Mutating a nanobody against a NifU domain protein

The starting design was a 114-residue nanobody, modelled against the strands and loops of its target, the NIF system FeS cluster assembly NifU N-terminal domain-containing protein from Ecdysozoa. All structures and outcomes here were computed rather than measured.

Target sequence: VVDHYENPRNVGSFDKKDKNVGTGLVGAPACGDVMKLQIRVDDNGKIIDAKFKTFGCGSAIASSSLATEWVKGKSLDDAGKIKNSDIAKELCLPPVKLHCSMLAEDAIKAALEDYKIKQQN

Starting nanobody: QVQLVESGGGLVQAEGSLRLSCLVSGDIDDLYVLGWYRQAPGKQREFVARIYSYGATDYADSVRGRFTISKDNSKKTLYLQMGSLQPEDTAVYYCRLIDDDEYWGQGTQVTVSS

A model of the two together, with the target as the first chain:
């Protein structure tokens, strides 16, 4: 838990024009935190890498770090099942920081949707 | 070379209205977030409202129902329509753009007198 606060994983970005990359750019409701989360998917529909940039607080960074680690190795469907409540529990987020886990869940869903749209054309 | 220039600030009486503008110049990504933040004297900068390239909006609770964020893509301009202004809304208002990077404008002063 503390490890994601001090040693965030997967900070960075991919080329969003890459058809194998899904990109989500979302903000938390009612606060100023914004997150960009990207997934890279192989030919079999498996997420092989993930990156994020966060424009927010340390809890947002930790949530993004955990979320990007959890999606690696998952299918698109399984990644879509990750819930903010699971992230909040794993990081022991206090109530005032729950928006950070919601931001991570929303970012995953946005990235998945972007990837799916790219595959339709 | 992205630049953000705010305008429209000024002095207004309580319960009045004001519209802020932010002109966006330079090349920006087709996926972005534009927003307004404000900073009152002696306080931290706080979120006011944002609008996404895909059309969704978010508002801080303190301004919900009183302020409306919008954009005009043809003019590359972000707007904040502020209604029912109170002295507590007095602040420097900043335009913010996030695409792959973060950009801020220079700010425009809004002063609400009682």
């Amino acid at each position: 838990v503390v490890d994601h606060y001090e040693n965030p994983r997967n900070v960075g970005s991919f080329d969003k024009k890459d058809k194998n990359v899904g990109t989500g750019l979302v903000g938390a409701p009612a606060c100023g935190d914004v997150m960009k989360l990207q997934i890279r998917v192989d030919d079999n529909g498996k997420i092989i890498d993930a990156k994020f940039k966060t424009f927010g607080c340390g809890s947002a960074i930790a949530s993004s770090s955990l979320a990007t680690e959890w999606v690696k190795g998952k299918s698109l469907d399984d990644a879509g099942k990750i819930k903010n409540s699971d992230i909040a529990k794993e990081l022991c987020l206090p109530p005032v920081k729950l928006h950070c886990s919601m931001l991570a869940e929303d970012a995953i869903k946005a990235a998945l949707e972007d990837y799916k749209i790219k595959q339709q054309n | 070379q992205v630049q953000l220039v705010e305008s429209g600030g000024g002095l207004v009486q309580a319960e009045g209205s004001l519209r802020l503008s932010c002109l966006v110049s330079g090349d920006i990504d087709d996926l972005y977030v534009l927003g307004w933040y404000r900073q009152a004297p002696g306080k931290q900068r706080e979120f006011v409202a944002r609008i996404y390239s895909y059309g969704a909006t978010d508002y801080a609770d303190s301004v919900r129902g009183r302020f409306t964020i919008s954009k005009d893509n043809s003019k590359k301009t972000l707007y904040l329509q502020m209604g029912s202004l109170q002295p507590e809304d007095t602040a420097v208002y900043y335009c913010r753009l996030i695409d792959d990077d973060e950009y801020w404008g220079q700010g425009t002063q809004v002063t609400v007198s009682s």

Numbering is sequential along each chain, and all mutations were in the nanobody. Its CDR1 lay against target K16, T23 and L25, and its CDR3 reached target V34, K36, K53 and F55. CDR2 and framework residues Y37 and F47 met the target stretch from G27 to G32.

The first mutant changed D to Y at position 58, where aspartate grazed target G27, A28 and P29. It showed a large loss in predicted affinity. No reliable pose emerged to explain why, and the starting design remained the parent sequence.

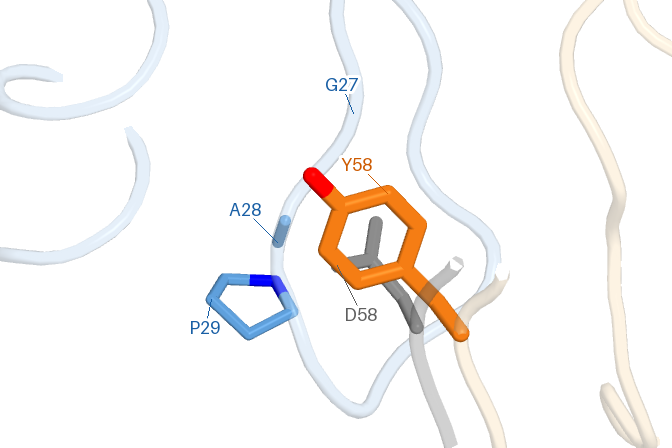
D to Y at position 58, with the old side chain gray, the new one orange, and target G27, A28 and P29 blue. The close-ups each come from a single predicted structure, whose polar contacts are dashed; only those that persist from model to model count as bonds in the text.

Next came V to I at position 33 and S to D at position 53. Valine rested on target L25, while serine had no lasting contact. This mutant looked like a predicted improvement and became the parent sequence. Nanobody I33 reached target L25, V26 and V34, while D53 stayed unengaged. Nanobody Y54 lost a hydrogen bond, but D58 now packed against target P29 and hydrogen-bonded to the A30 backbone. The larger isoleucine may have filled the hydrophobic patch better, though neither mutation was tested alone.

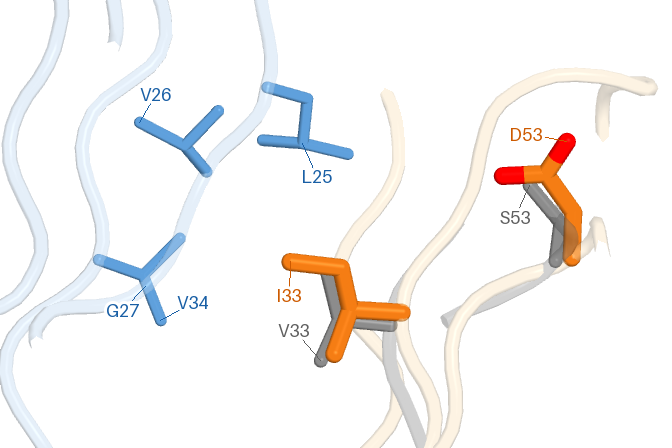
V to I at position 33 and S to D at position 53, with target L25, V26 and V34.

L to P at position 31 replaced a leucine lying against target T23 and L25. The mutant was predicted to bind better than the parent sequence and was carried forward. Proline kept both contacts and added a backbone hydrogen bond to target K16. Nanobody D29 moved its salt bridge from target K16 to K17, and nanobody D100 traded its bridge to target K36 for a backbone hydrogen bond. Proline's rigid ring may have held CDR1 in a suitable shape.

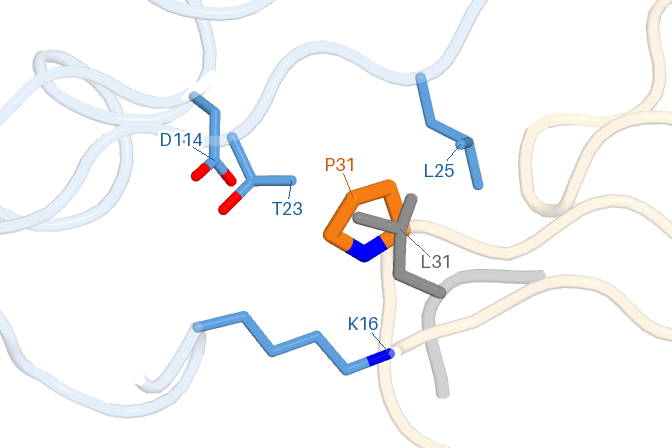
L to P at position 31, with target K16, T23 and L25.

R to G at position 50 was paired with I to V at position 98. Arginine lay on target G27 and hydrogen-bonded to the A28 and C31 backbones, while isoleucine touched target L25, V34 and F55. Computationally, the mutant bound less favorably than the parent sequence. Valine kept all three partners and glycine none, suggesting that losing arginine was the problem.

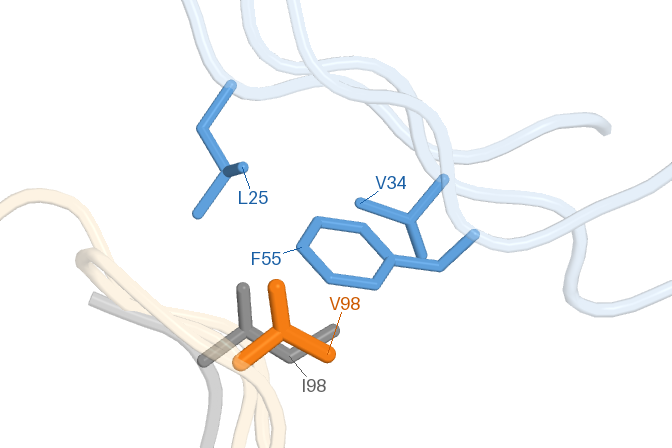
I to V at position 98, with target L25, V34 and F55.

R to I at position 50 replaced the same arginine, alongside D to W at position 99, where aspartate brushed target K16, L25 and K36. With both introduced, predicted affinity fell. Neither new residue made more than glancing contact. Isoleucine's side chain cannot donate hydrogen bonds, which may have left the target loop less firmly held.

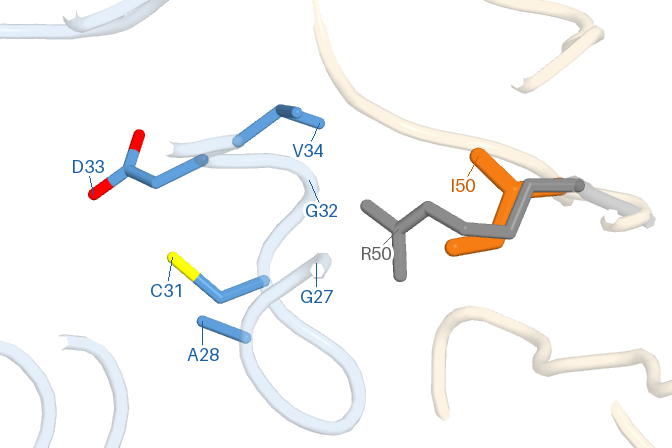
R to I at position 50, with target G27, A28 and C31.

Another mutant combined D to W at position 58 with I to P at position 98. Aspartate had met target P29 and A30, and isoleucine target L25, V34 and F55. The prediction was a steep decline from the parent sequence. The nanobody could not be placed reliably, so the cause stayed unresolved.

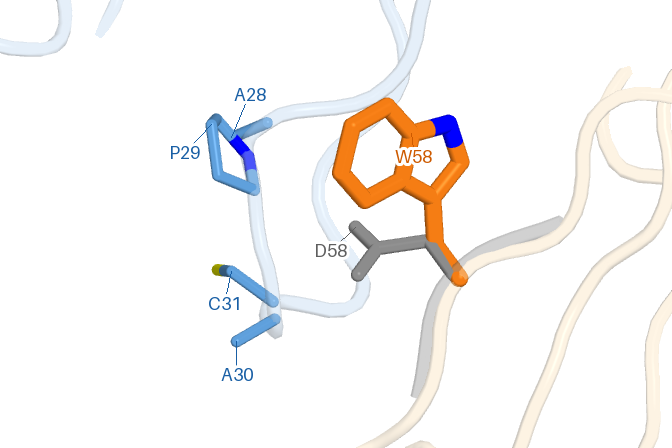
D to W at position 58, overlaid on the parent sequence's pose, with target P29 and A30.

D to S at position 29 came with I to Y at position 33. Aspartate had engaged target K16 and K17, and isoleucine target L25, V26 and V34. The result was a large loss in computed affinity. Serine held neither lysine, and tyrosine missed target V26. Lost charge, added bulk or both could have been responsible.

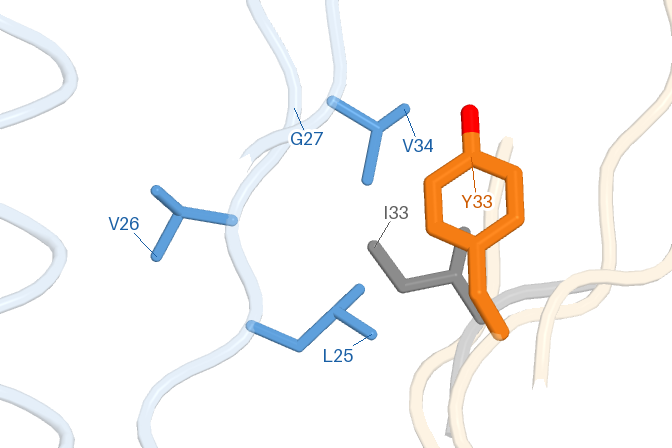
I to Y at position 33, with target L25, V26 and V34.

A to T at position 56, a site without stable contacts, accompanied I to V at position 98, which faced target L25, V34 and F55. In the model, this looked like a wash, and the parent sequence stayed. Threonine found no partner, valine lost target V34, and nanobody R96 gained a hydrogen bond to the target F55 backbone. These small changes may have offset each other.

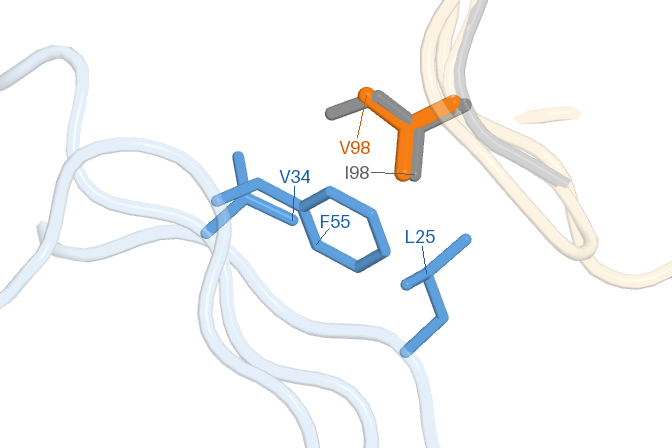
I to V at position 98, with target L25, V34 and F55.

R to Q at position 50 was combined with D to E at position 100. Arginine had held target G27, A28 and C31, and aspartate target K16 and K36. The modelled mutant looked like a far worse binder than the parent sequence. Glutamine bonded only to the target G27 backbone. Glutamate formed salt bridges with both lysines, which apparently did not compensate.

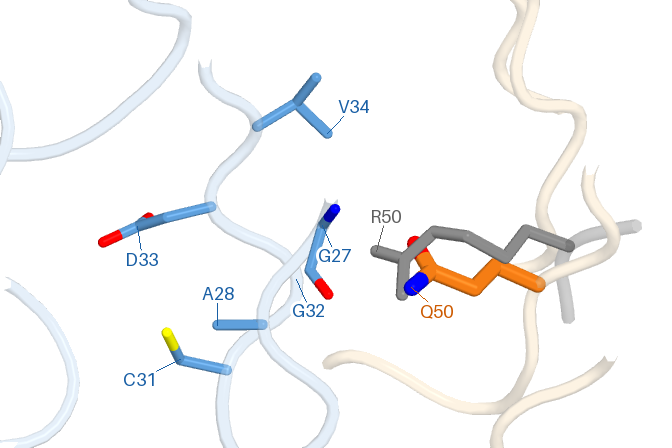
R to Q at position 50, with target G27, A28 and C31.

D to I at position 58 and E to I at position 102 replaced two acids, the first touching target P29 and A30, the second target F55. Computationally, the mutant bound much less favorably than the parent sequence. It gave no trustworthy pose from which to read a reason.

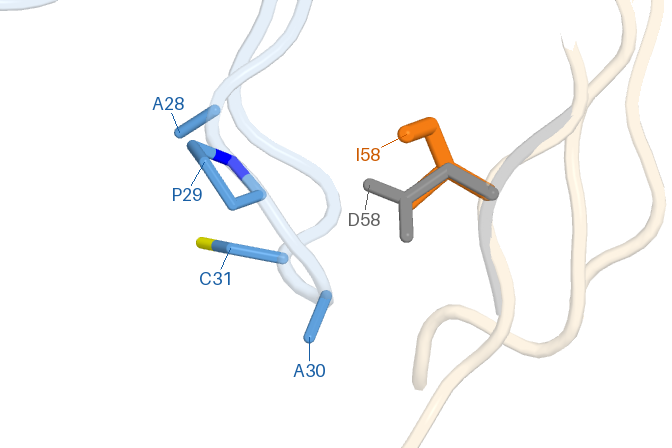
D to I at position 58, overlaid on the parent sequence's pose, with target P29 and A30.

R to G at position 50 was then made alone, at the contact with target G27, A28 and C31. Predicted affinity fell sharply. Glycine made no lasting contact, and nanobody Y37 stopped packing against target G32. This isolated arginine's importance, which probably lay in its long reach to the target loop's backbone oxygens.

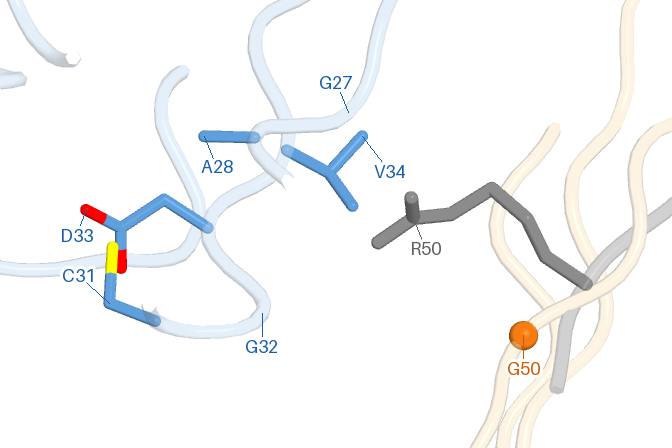
R to G at position 50, with target G27, A28, C31 and G32.

D to W at position 58, beside target P29 and A30, was joined by R to L at position 96, where arginine hydrogen-bonded to the target G32 backbone. Expected affinity declined steeply. Tryptophan still touched target P29 but lost the A30 bond, and leucine had no steady partner. Either missing hydrogen bond could have mattered.

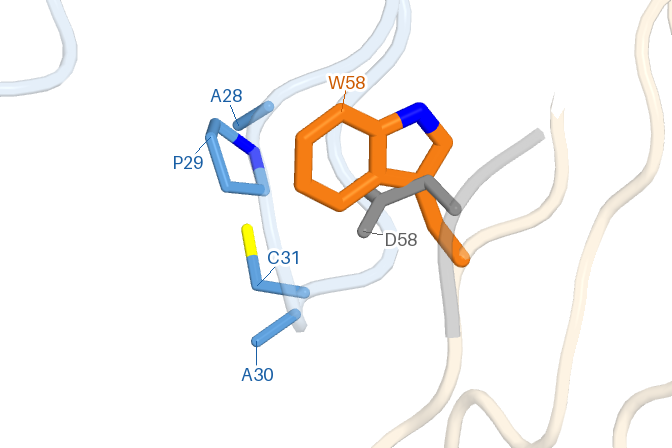
D to W at position 58, with target P29 and A30.

D to S at position 58 and I to R at position 98 altered the residues facing target P29 and A30 and target L25, V34 and F55, respectively. The mutant showed a large loss in predicted affinity. No dependable pose was found, although a charged side chain would plausibly suit the hydrophobic patch poorly.

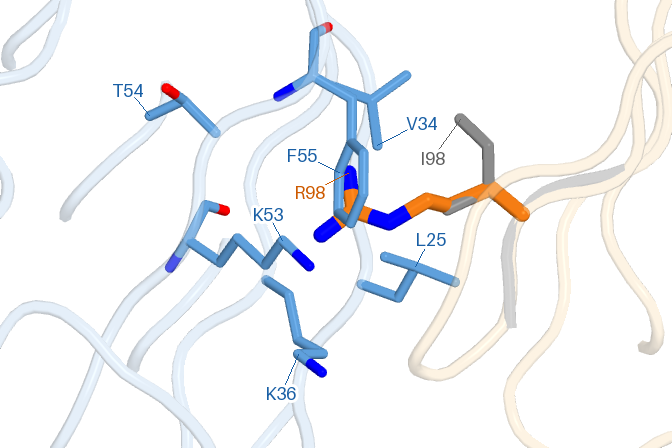
I to R at position 98, overlaid on the parent sequence's pose, with target L25, V34 and F55.

D to F at position 58 changed only the aspartate contacting target P29 and A30. In the prediction, it looked like a step backward. Phenylalanine kept target P29 but lost the A30 hydrogen bond, and nanobody I33 slipped off target V26. The site seemed to prefer a small carboxylate to hydrophobic packing alone.

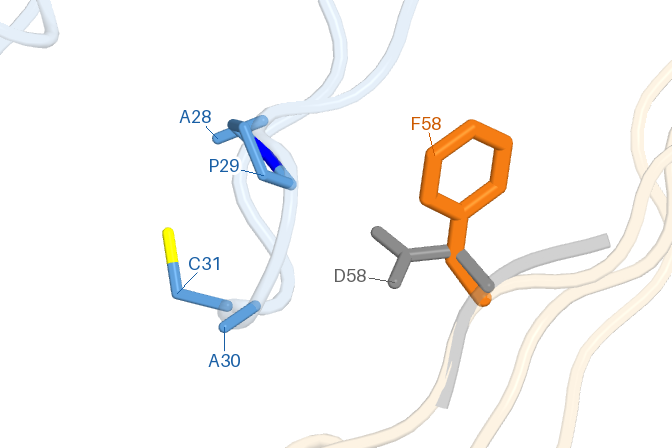
D to F at position 58, with target P29 and A30.

P to W at position 31 replaced the proline touching target K16, T23 and L25. The mutant was predicted to be a much worse binder than the parent sequence. Tryptophan left all three and settled against target D114, perhaps because it was too large for proline's place.

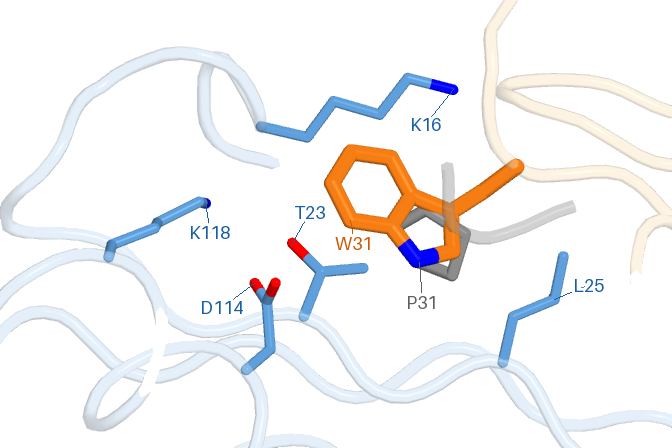
P to W at position 31, with target K16, T23, L25 and D114.

I to V at position 98, over target L25, V34 and F55, was paired with D to E at position 100, beside target K16 and K36. Computationally, the mutant bound less favorably. Valine kept its partners and glutamate bridged both lysines, but nanobody D58 lost target P29 and A30. Since valine had been tolerated in another pairing, the longer acid was the likelier cause.

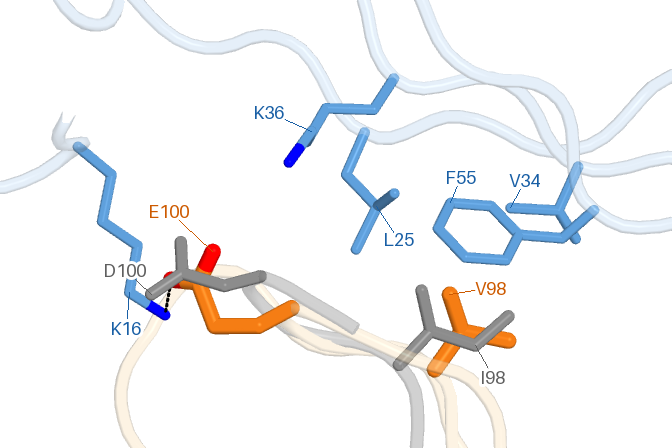
I to V at position 98 and D to E at position 100, with target K16, L25, V34, K36 and F55.

R to L at position 96 was made alone, replacing the arginine bonded to the target G32 backbone. Predicted affinity fell. Leucine found no stable contact, and nanobody I33 lost target V26, suggesting that the arginine helped seat the interface.

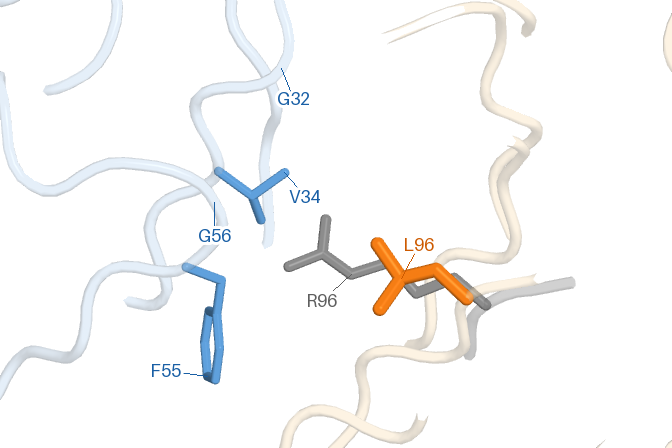
R to L at position 96, with target G32, V34 and F55.

I to Y at position 33 changed only the isoleucine resting on target L25, V26 and V34. The prediction was a large decline from the parent sequence. Tyrosine missed target V26, and nanobody D29 and P31 lost their bonds to the target lysines as nanobody Y32 moved into contact. The bulky ring probably displaced CDR1.

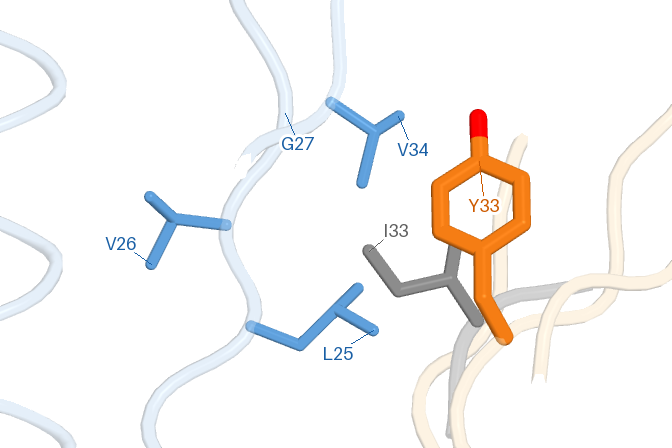
I to Y at position 33, with target L25, V26 and V34.

The best design carried V to I at position 33, S to D at position 53 and L to P at position 31. It was predicted to bind better than the starting design, and its interface was modelled with moderate confidence.

Final nanobody: QVQLVESGGGLVQAEGSLRLSCLVSGDIDDPYILGWYRQAPGKQREFVARIYDYGATDYADSVRGRFTISKDNSKKTLYLQMGSLQPEDTAVYYCRLIDDDEYWGQGTQVTVSS

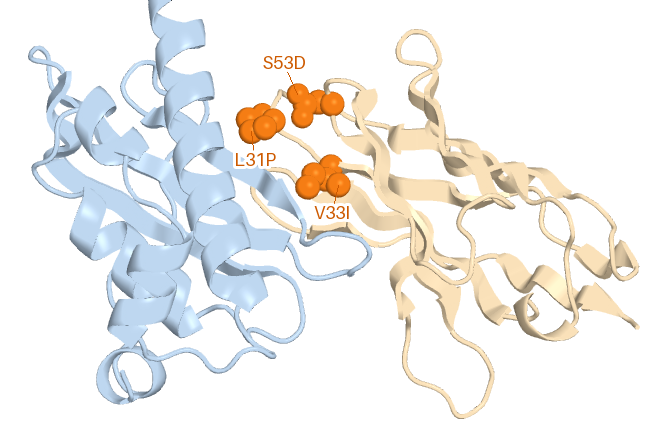
The final complex, with the target pale blue, the nanobody pale orange and the mutated side chains as orange spheres.

Against this target, the predictions favored compact hydrophobic side chains over the strands: nanobody P31, I33 and I98, covering target T23, L25, V26, V34 and F55. Valine at 98 was at best neutral. Along the target loop from A28 to G32, they favored side chains that hydrogen-bond to backbone, namely nanobody R50, D58 and R96. Nanobody D29, D100 and D101 supplied acids near the target's lysines, though mutants with extra salt bridges from E100 fared worse. The predictions argued against large aromatics at positions 31 and 33, against replacing R50, D58 or R96, and, less certainly, against proline or arginine at 98.